# Side-chain changes in a minibinder against a WYL domain protein

The starting design is an 87-residue minibinder that rests two helices against a WYL domain-containing protein from Pseudomonadota.

Target sequence: MDKQDFQEHTRYVVTRRDESGKLRPDTIYVYRMYDDFMIVRRTNSDGRLLKLGYEDVVKIVKTVPVAKEDRFYIPDAVLEEKTWKDRTVMERYSSSPHMGK

Starting binder: SEERELLKKIVAYYEKKLAEMKENLANADKISKKEKRYLKRFWRVYLEEFKQFVEFYADHEFKEDVERLKKVYEEAVKVYKEFLKTQ

Structure prediction before any mutation:
Amino acid sequence: MDKQDFQEHTRYVVTRRDESGKLRPDTIYVYRMYDDFMIVRRTNSDGRLLKLGYEDVVKIVKTVPVAKEDRFYIPDAVLEEKTWKDRTVMERYSSSPHMGK
Amino acid sequence: SEERELLKKIVAYYEKKLAEMKENLANADKISKKEKRYLKRFWRVYLEEFKQFVEFYADHEFKEDVERLKKVYEEAVKVYKEFLKTQ
């Protein structure tokens, strides 16, 4: 899919391609959007942030708007583009115990 | 290290938010009932997310920064509980 298909602070039920190339269902909350990828949280996997390329989302199954008072806010330093280009930091957030890696 | 510097920025963010929560509590008599209802829900959702960061860093190697983060969270919970008591 493309960047224009998504909005920040919005929840989506999606079909996405994982690291092994398999299609997986997921529920995501979008924190920040960049040109080629977004930073999302898997809403049923506490503590896992994910760098998700728009091309790795195959389809949006459902869009769920999030009211202002229900929006999640995390430190801006975690959401900075350079933080997610740093392999060491990205691996730590992707390897959260809550994600089962 | 870059990871320790990131953790320090995370702590600074939550310290700033704690100061905002304390300001809301100090000015509670000046905040409308509708705005208090919004803030009570907003800070609840915020603390749920903050707790996950505390748990994520619980076994992190920079123990001084981790302990500071935990103490900020504990104080934020105390301030929130007092804010819940306001009319």
């Amino acid at each position: 899919m493309d960047k224009q298909d998504f909005q920040e602070h919005t929840r989506y039920v999606v079909t996405r391609r994982d690291e092994s190339g398999k299609l997986r269902p997921d529920t995501i909350y979008v924190y920040r959007m960049y040109d080629d990828f977004m930073i999302v949280r898997r809403t049923n996997s506490d503590g896992r942030l994910l760098k998700l390329g728009y091309e790795d989302v195959v389809k949006i199954v459902k869009t769920v708007p999030v009211a202002k008072e229900d929006r999640f806010y995390i430190p801006d330093a975690v959401l900075e583009e350079k933080t997610w280009k740093d392999r060491t930091v990205m691996e730590r957030y992707s390897s959260s115990p809550h994600m089962g890696k | 290290s870059e990871e320790r510097e990131l953790l320090k920025k995370i702590v600074a963010y939550y310290e700033k938010k704690l100061a905002e929560m304390k300001e809301n509590l100090a000015n509670a008599d000046k905040i409308s009932k509708k705005e208090k209802r919004y803030l009570k829900r907003f800070w609840r959702v915020y603390l749920e997310e903050f707790k996950q960061f505390v748990e994520f860093y619980a076994d992190h190697e920079f123990k001084e920064d981790v302990e500071r983060l935990k103490k900020v969270y504990e104080e934020a919970v105390k301030v929130y509980k007092e804010f819940l008591k306001t009319q």

The binder's first helix lays Leu6, Ile10 and Tyr13 along a largely nonpolar target patch that includes Ile74, Pro75, Ala77 and Val78. Its second helix runs from the target's Lys68 past Phe72 to Tyr93.

All structures and binding changes here are computed, not measured. Each variant is compared with the parent sequence, the best design so far.

## E49F and H60Y

With E49F and H60Y, the complex is predicted to form less readily. In the parent, Glu49 on the second helix hydrogen-bonds to target Tyr31, forms a salt bridge with target Arg41 and touches Phe72 and Ile74. His60, in a binder loop, meets target Arg92. Phenylalanine cannot keep glutamate's polar bonds, but the variant has no reliable placement, and neither change can be blamed alone.

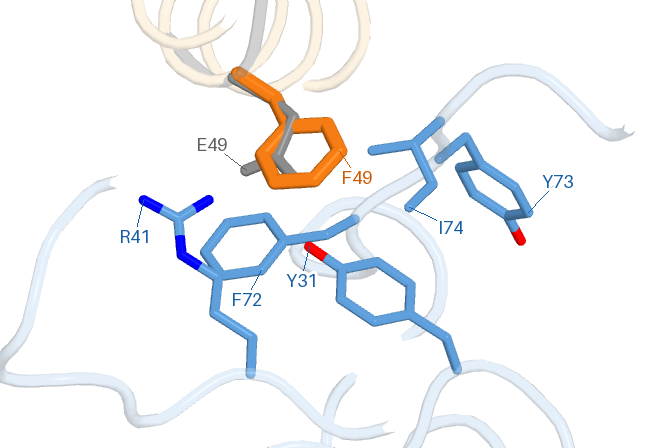
E49F laid onto the parent's pose near target Tyr31, Arg41 and Phe72, with the old side chain gray, the new one orange and target residues blue. Here and below, any dashes link polar atoms that lie close in one sampled model; a bond that most other predictions lack is treated as absent in the text.

## V45I

V45I is expected to match the parent. Both side chains reach from the second helix to target Asp70 and Phe72, so the extra carbon seems to add little. Valine stays.

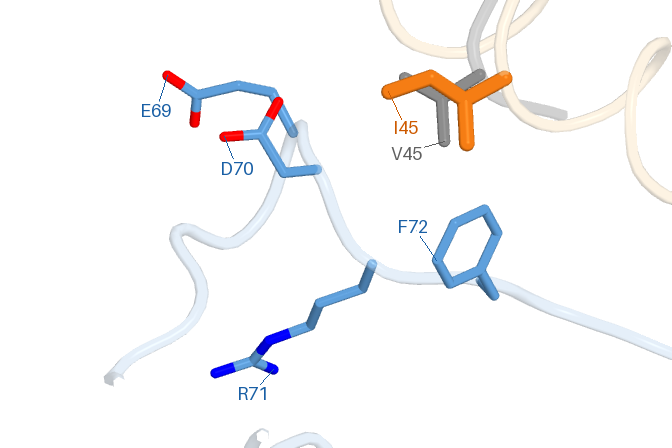
V45I beside target Asp70 and Phe72.

## E49M

With E49M, predicted binding tracks the parent closely. Methionine gives up glutamate's polar bonds but lies against target Arg41, Phe72 and Ile74. Its flexible nonpolar chain may recover in packing what it loses in charge pairing. The change is not kept.

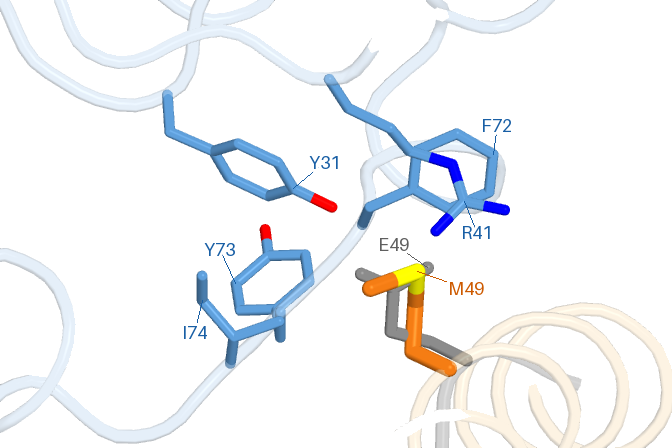
E49M among target Tyr31, Arg41, Phe72 and Ile74.

## K9T

For K9T, the model expects binding to fall sharply. Lys9 on the first helix rests against target Ala77, while the variant cannot be placed with confidence. Threonine is shorter and less suited to helices, which may matter, though this contact hardly explains so large a loss.

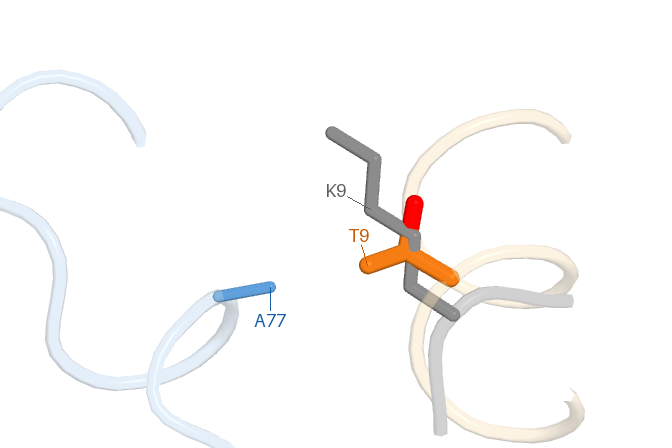
K9T beside target Ala77.

## L6I and E49W

In this model, L6I with E49W appears to weaken binding. The parent's Leu6 touches target Ala77 and Val89. Isoleucine branches closer to the backbone, and tryptophan replaces Glu49's charge with a bulky ring system. Either could spoil the fit, and no dependable pose emerges.

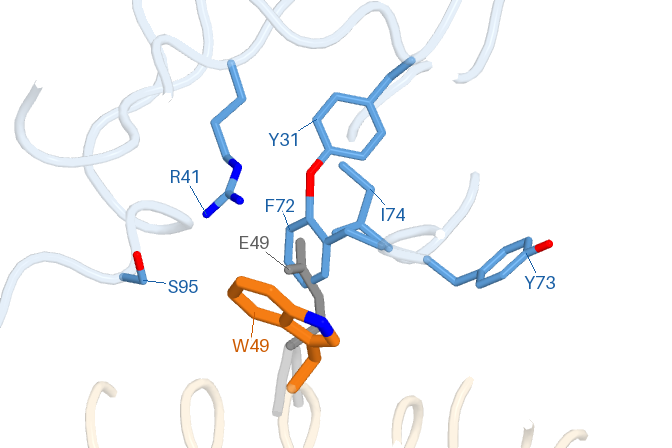
E49W near target Tyr31, Arg41 and Phe72.

## E49L

With E49L alone, the complex is predicted to form less readily. Leucine cannot make the polar bonds to target Tyr31 and Arg41, and its placement is uncertain. Since methionine is tolerated, shape is a likelier problem than the lost charge alone.

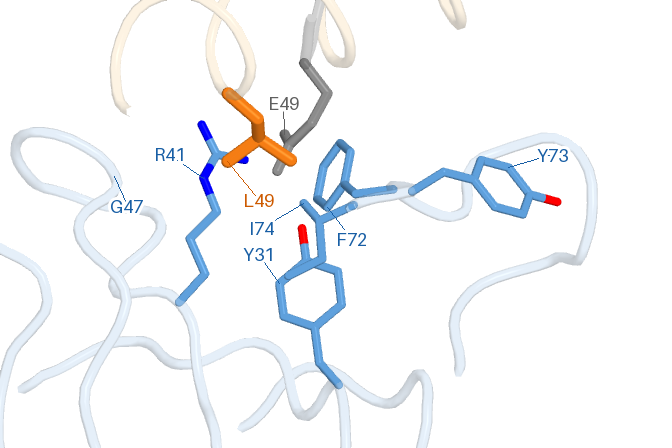
E49L near target Tyr31, Arg41 and Ile74.

## Y13L and F56W

Against Y13L with F56W, the parent remains by far the better predicted binder. Its Tyr13 covers target Ile74 and Pro75, while Phe56 on the second helix meets target Arg92 and Tyr93. Shrinking one aromatic residue and enlarging the other leaves no trustworthy pose to show which matters more.

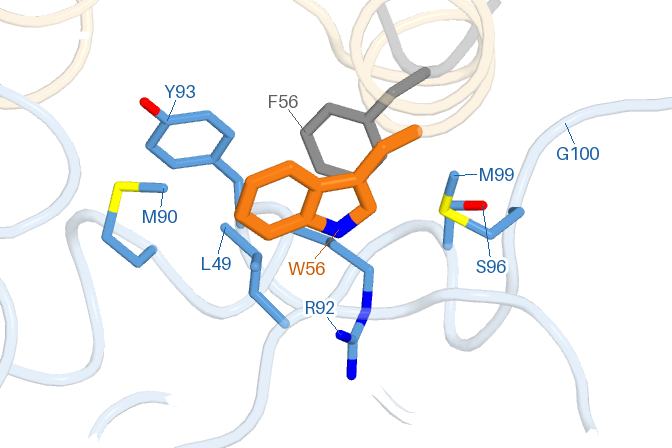
F56W near target Leu49, Arg92 and Tyr93.

## E2F

With E2F, the binder is expected to outbind the parent. Glu2, at the start of the first helix, sits near the target's similarly charged Asp86. Phenylalanine instead lies against target Thr83, Asp86 and Val89, and binder Leu6 also gains contact with Thr83. Both relief of repulsion and added packing probably contribute. This variant becomes the parent sequence.

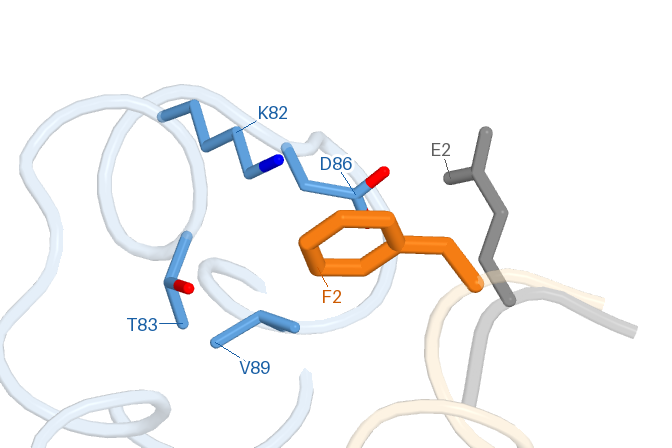
E2F beside target Lys82, Thr83, Asp86 and Val89.

## Q52M and Y57F

For Q52M with Y57F, both on the second helix, the model expects binding to hold. Gln52's hydrogen bond to target Arg41 gives way to glancing contacts with Arg41, Gly47 and Arg48. Binder position 57 loses its faint touch on target Tyr93. Neither original polar group seems essential here, and the parent is retained.

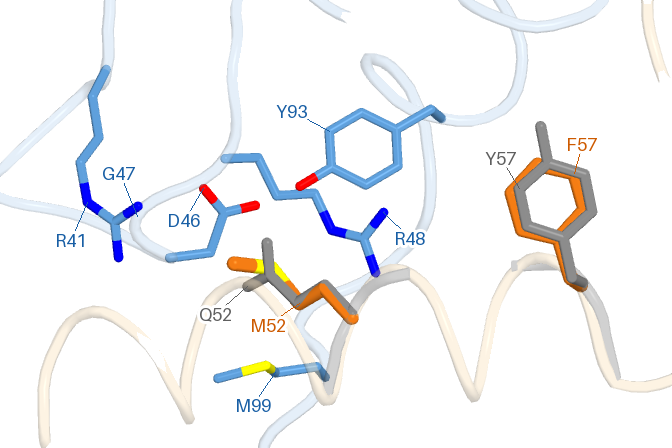
Q52M and Y57F, with the old binder laid onto the new pose, near target Arg41, Gly47, Arg48 and Tyr93.

## F2T and R41A

In this model, F2T with R41A appears to leave the binder worse at binding. Threonine only grazes target Asp86, giving up the ring's contacts with Thr83 and Val89. On the second helix, the binder's own Arg41 becomes an alanine that still touches target Glu69 but cannot form the salt bridge to Asp70. Either loss could contribute.

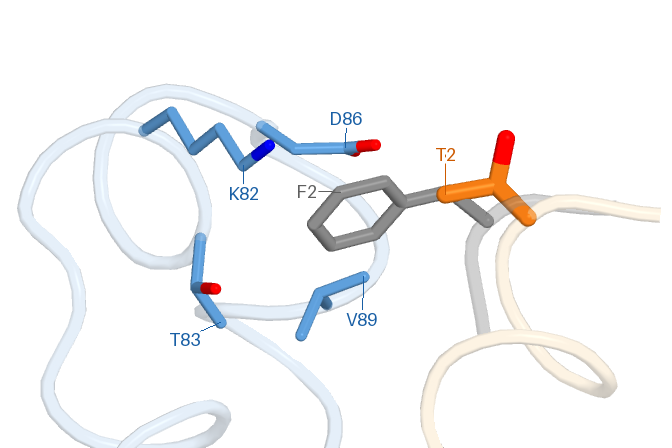
F2T near target Thr83, Asp86 and Val89.

## R41N

With R41N, the complex is predicted to form as readily as before. Asparagine trades the salt bridge to target Asp70 for a hydrogen bond to Glu69's backbone. The bridge therefore looks replaceable, hinting that losing Phe2 matters in the previous variant. The binder keeps arginine.

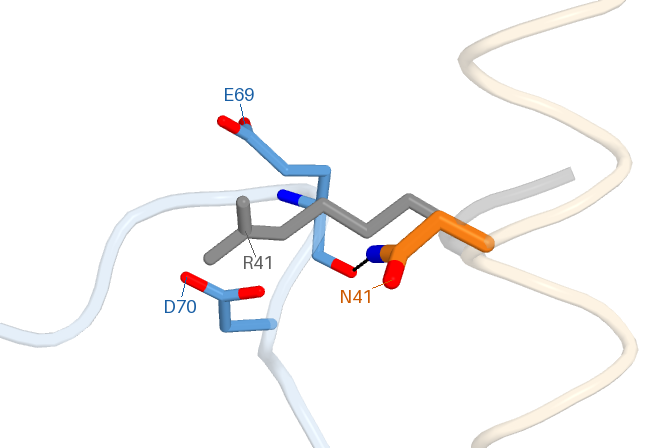
R41N beside target Glu69 and Asp70.

## E49P

E49P is predicted to outperform the parent by a wide margin. Proline gives up the bonds to target Tyr31 and Arg41 and nestles against Phe72 and Ile74. Its binder neighbors gain contacts too: Glu48 with target Phe72, Phe53 with target Tyr93, and Gln52 through a hydrogen bond to target Asp46's backbone.

Proline usually disrupts helices because it lacks a backbone NH. Here its compact ring may fit where leucine does not, or adjust the helix in a way that methionine cannot. E49P joins E2F in the parent sequence.

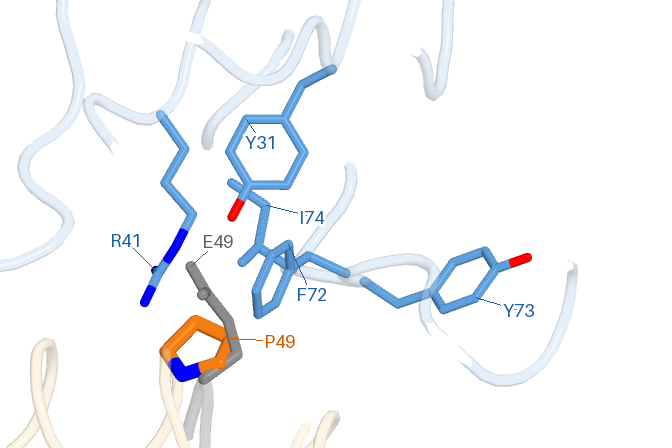
E49P among target Tyr31, Arg41, Phe72 and Ile74.

## Y46N and H60S

With Y46N and H60S, the binder is expected to outbind its parent. Tyr46 on the second helix only brushes target Tyr73, whereas asparagine hydrogen-bonds to the backbone of Arg71 and Tyr73. Serine loses His60's hydrogen bond and most of its contact with target Arg92. The new backbone bonds plausibly drive the gain, but neither change is tested alone. Both carry forward.

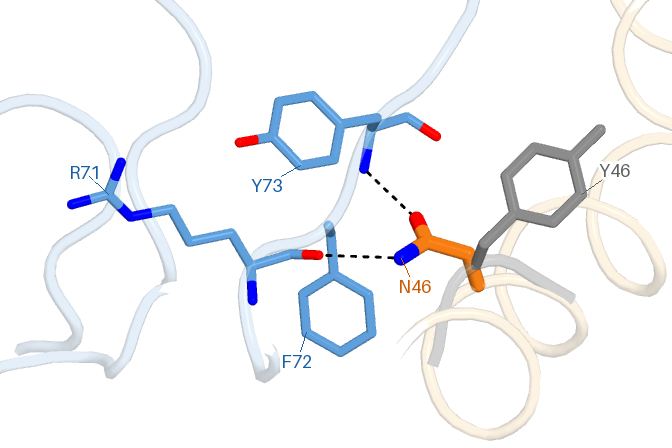
Y46N beside target Arg71, Phe72 and Tyr73.

## I10Q

For I10Q, the model expects binding to fall. Ile10 on the first helix sits against target Pro75 and Val78. Glutamine meets Ala77 instead, and the binder's pose shifts. A polar amide probably suits this nonpolar patch poorly.

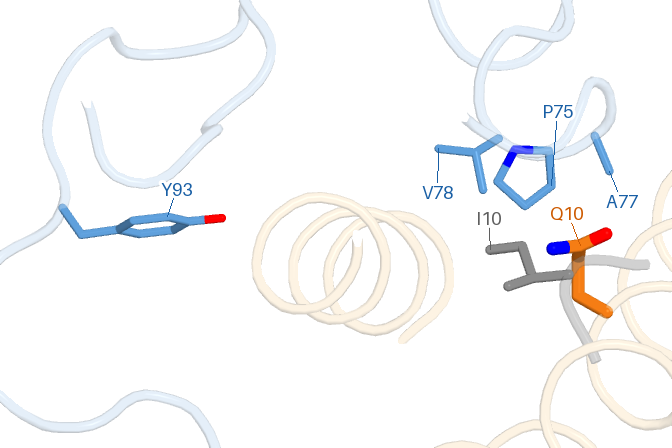
I10Q near target Pro75, Ala77 and Val78.

## F53L

In this model, F53L appears to weaken binding. From the second helix, Phe53 spans target Ile74, Pro75, Val78 and Tyr93, while leucine reaches only Ile74 and Val78. Being nonpolar seems insufficient without the ring's breadth.

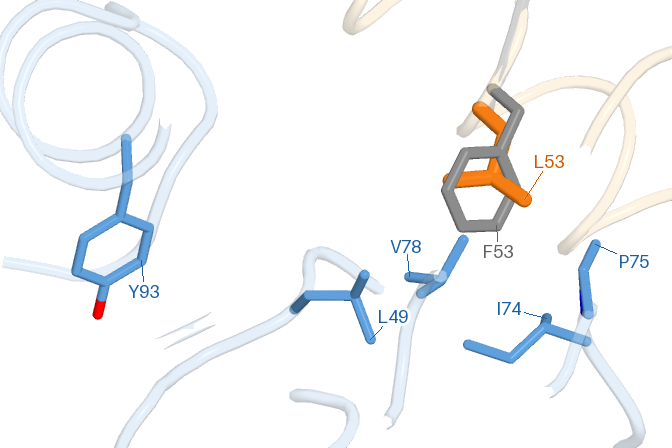
F53L among target Ile74, Pro75, Val78 and Tyr93.

## F42H and F56W

With F42H and F56W, the complex is predicted to form about as readily as the parent's. On the second helix, histidine preserves Phe42's contact with target Tyr73. Tryptophan keeps Phe56's contacts and adds target Gly47 and Leu49, with no net gain for the pair. That tolerance casts suspicion on Y13L in the earlier pairing, although the parent has since changed. Neither change is kept.

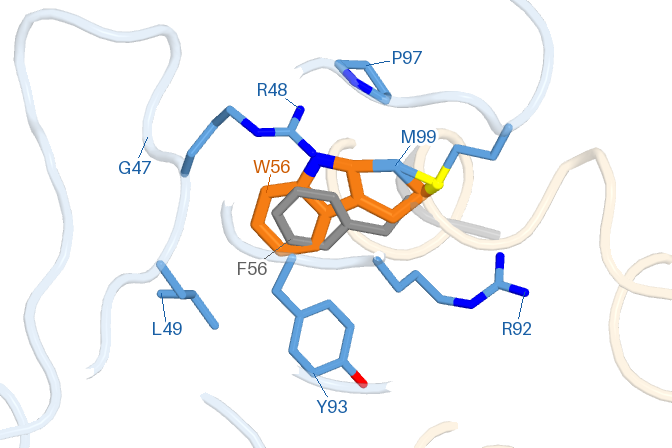
F56W near target Gly47, Arg48, Leu49 and Tyr93.

## E2F, Y46N, E49P and H60S together

The best design carries these four changes. Its interface is confidently modelled, and its predicted binding is far better than the starting design's.

Final binder: SFERELLKKIVAYYEKKLAEMKENLANADKISKKEKRYLKRFWRVNLEPFKQFVEFYADSEFKEDVERLKKVYEEAVKVYKEFLKTQ

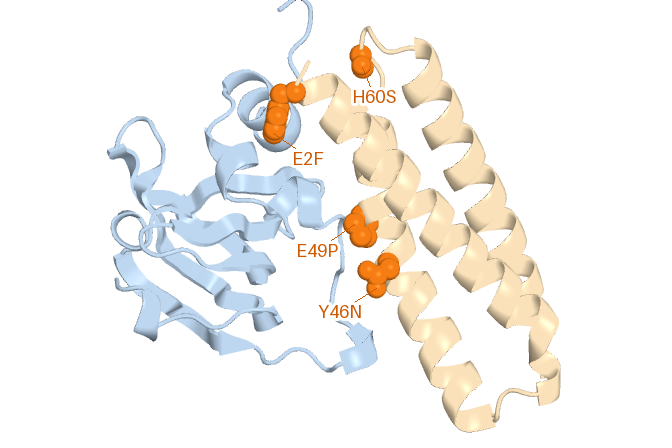
The whole final complex, with the target pale blue, the binder pale orange and the side chains that differ from the start as orange spheres.

## What this target wants

The predictions favor a nonpolar core over the target's Ile74, Pro75 and Val78, with a hydrophobic side chain at binder position 10, a broad aromatic ring at 53 and probably another at 13. Around it, they favor phenylalanine at 2 near target Thr83 and Val89, proline at 49 against target Phe72 and Ile74, and lysine over threonine at 9. Asparagine at 46, tested only alongside serine at 60, appears useful for bonding to the target's backbone.

Binder positions 41 and 45 tolerate the single changes tried, and 42, 52, 56 and 57 show some latitude in pairs. The predictions argue against a negative charge beside target Asp86, a polar residue at binder position 10, a smaller side chain at 53, and leucine or probably large aromatics at 49.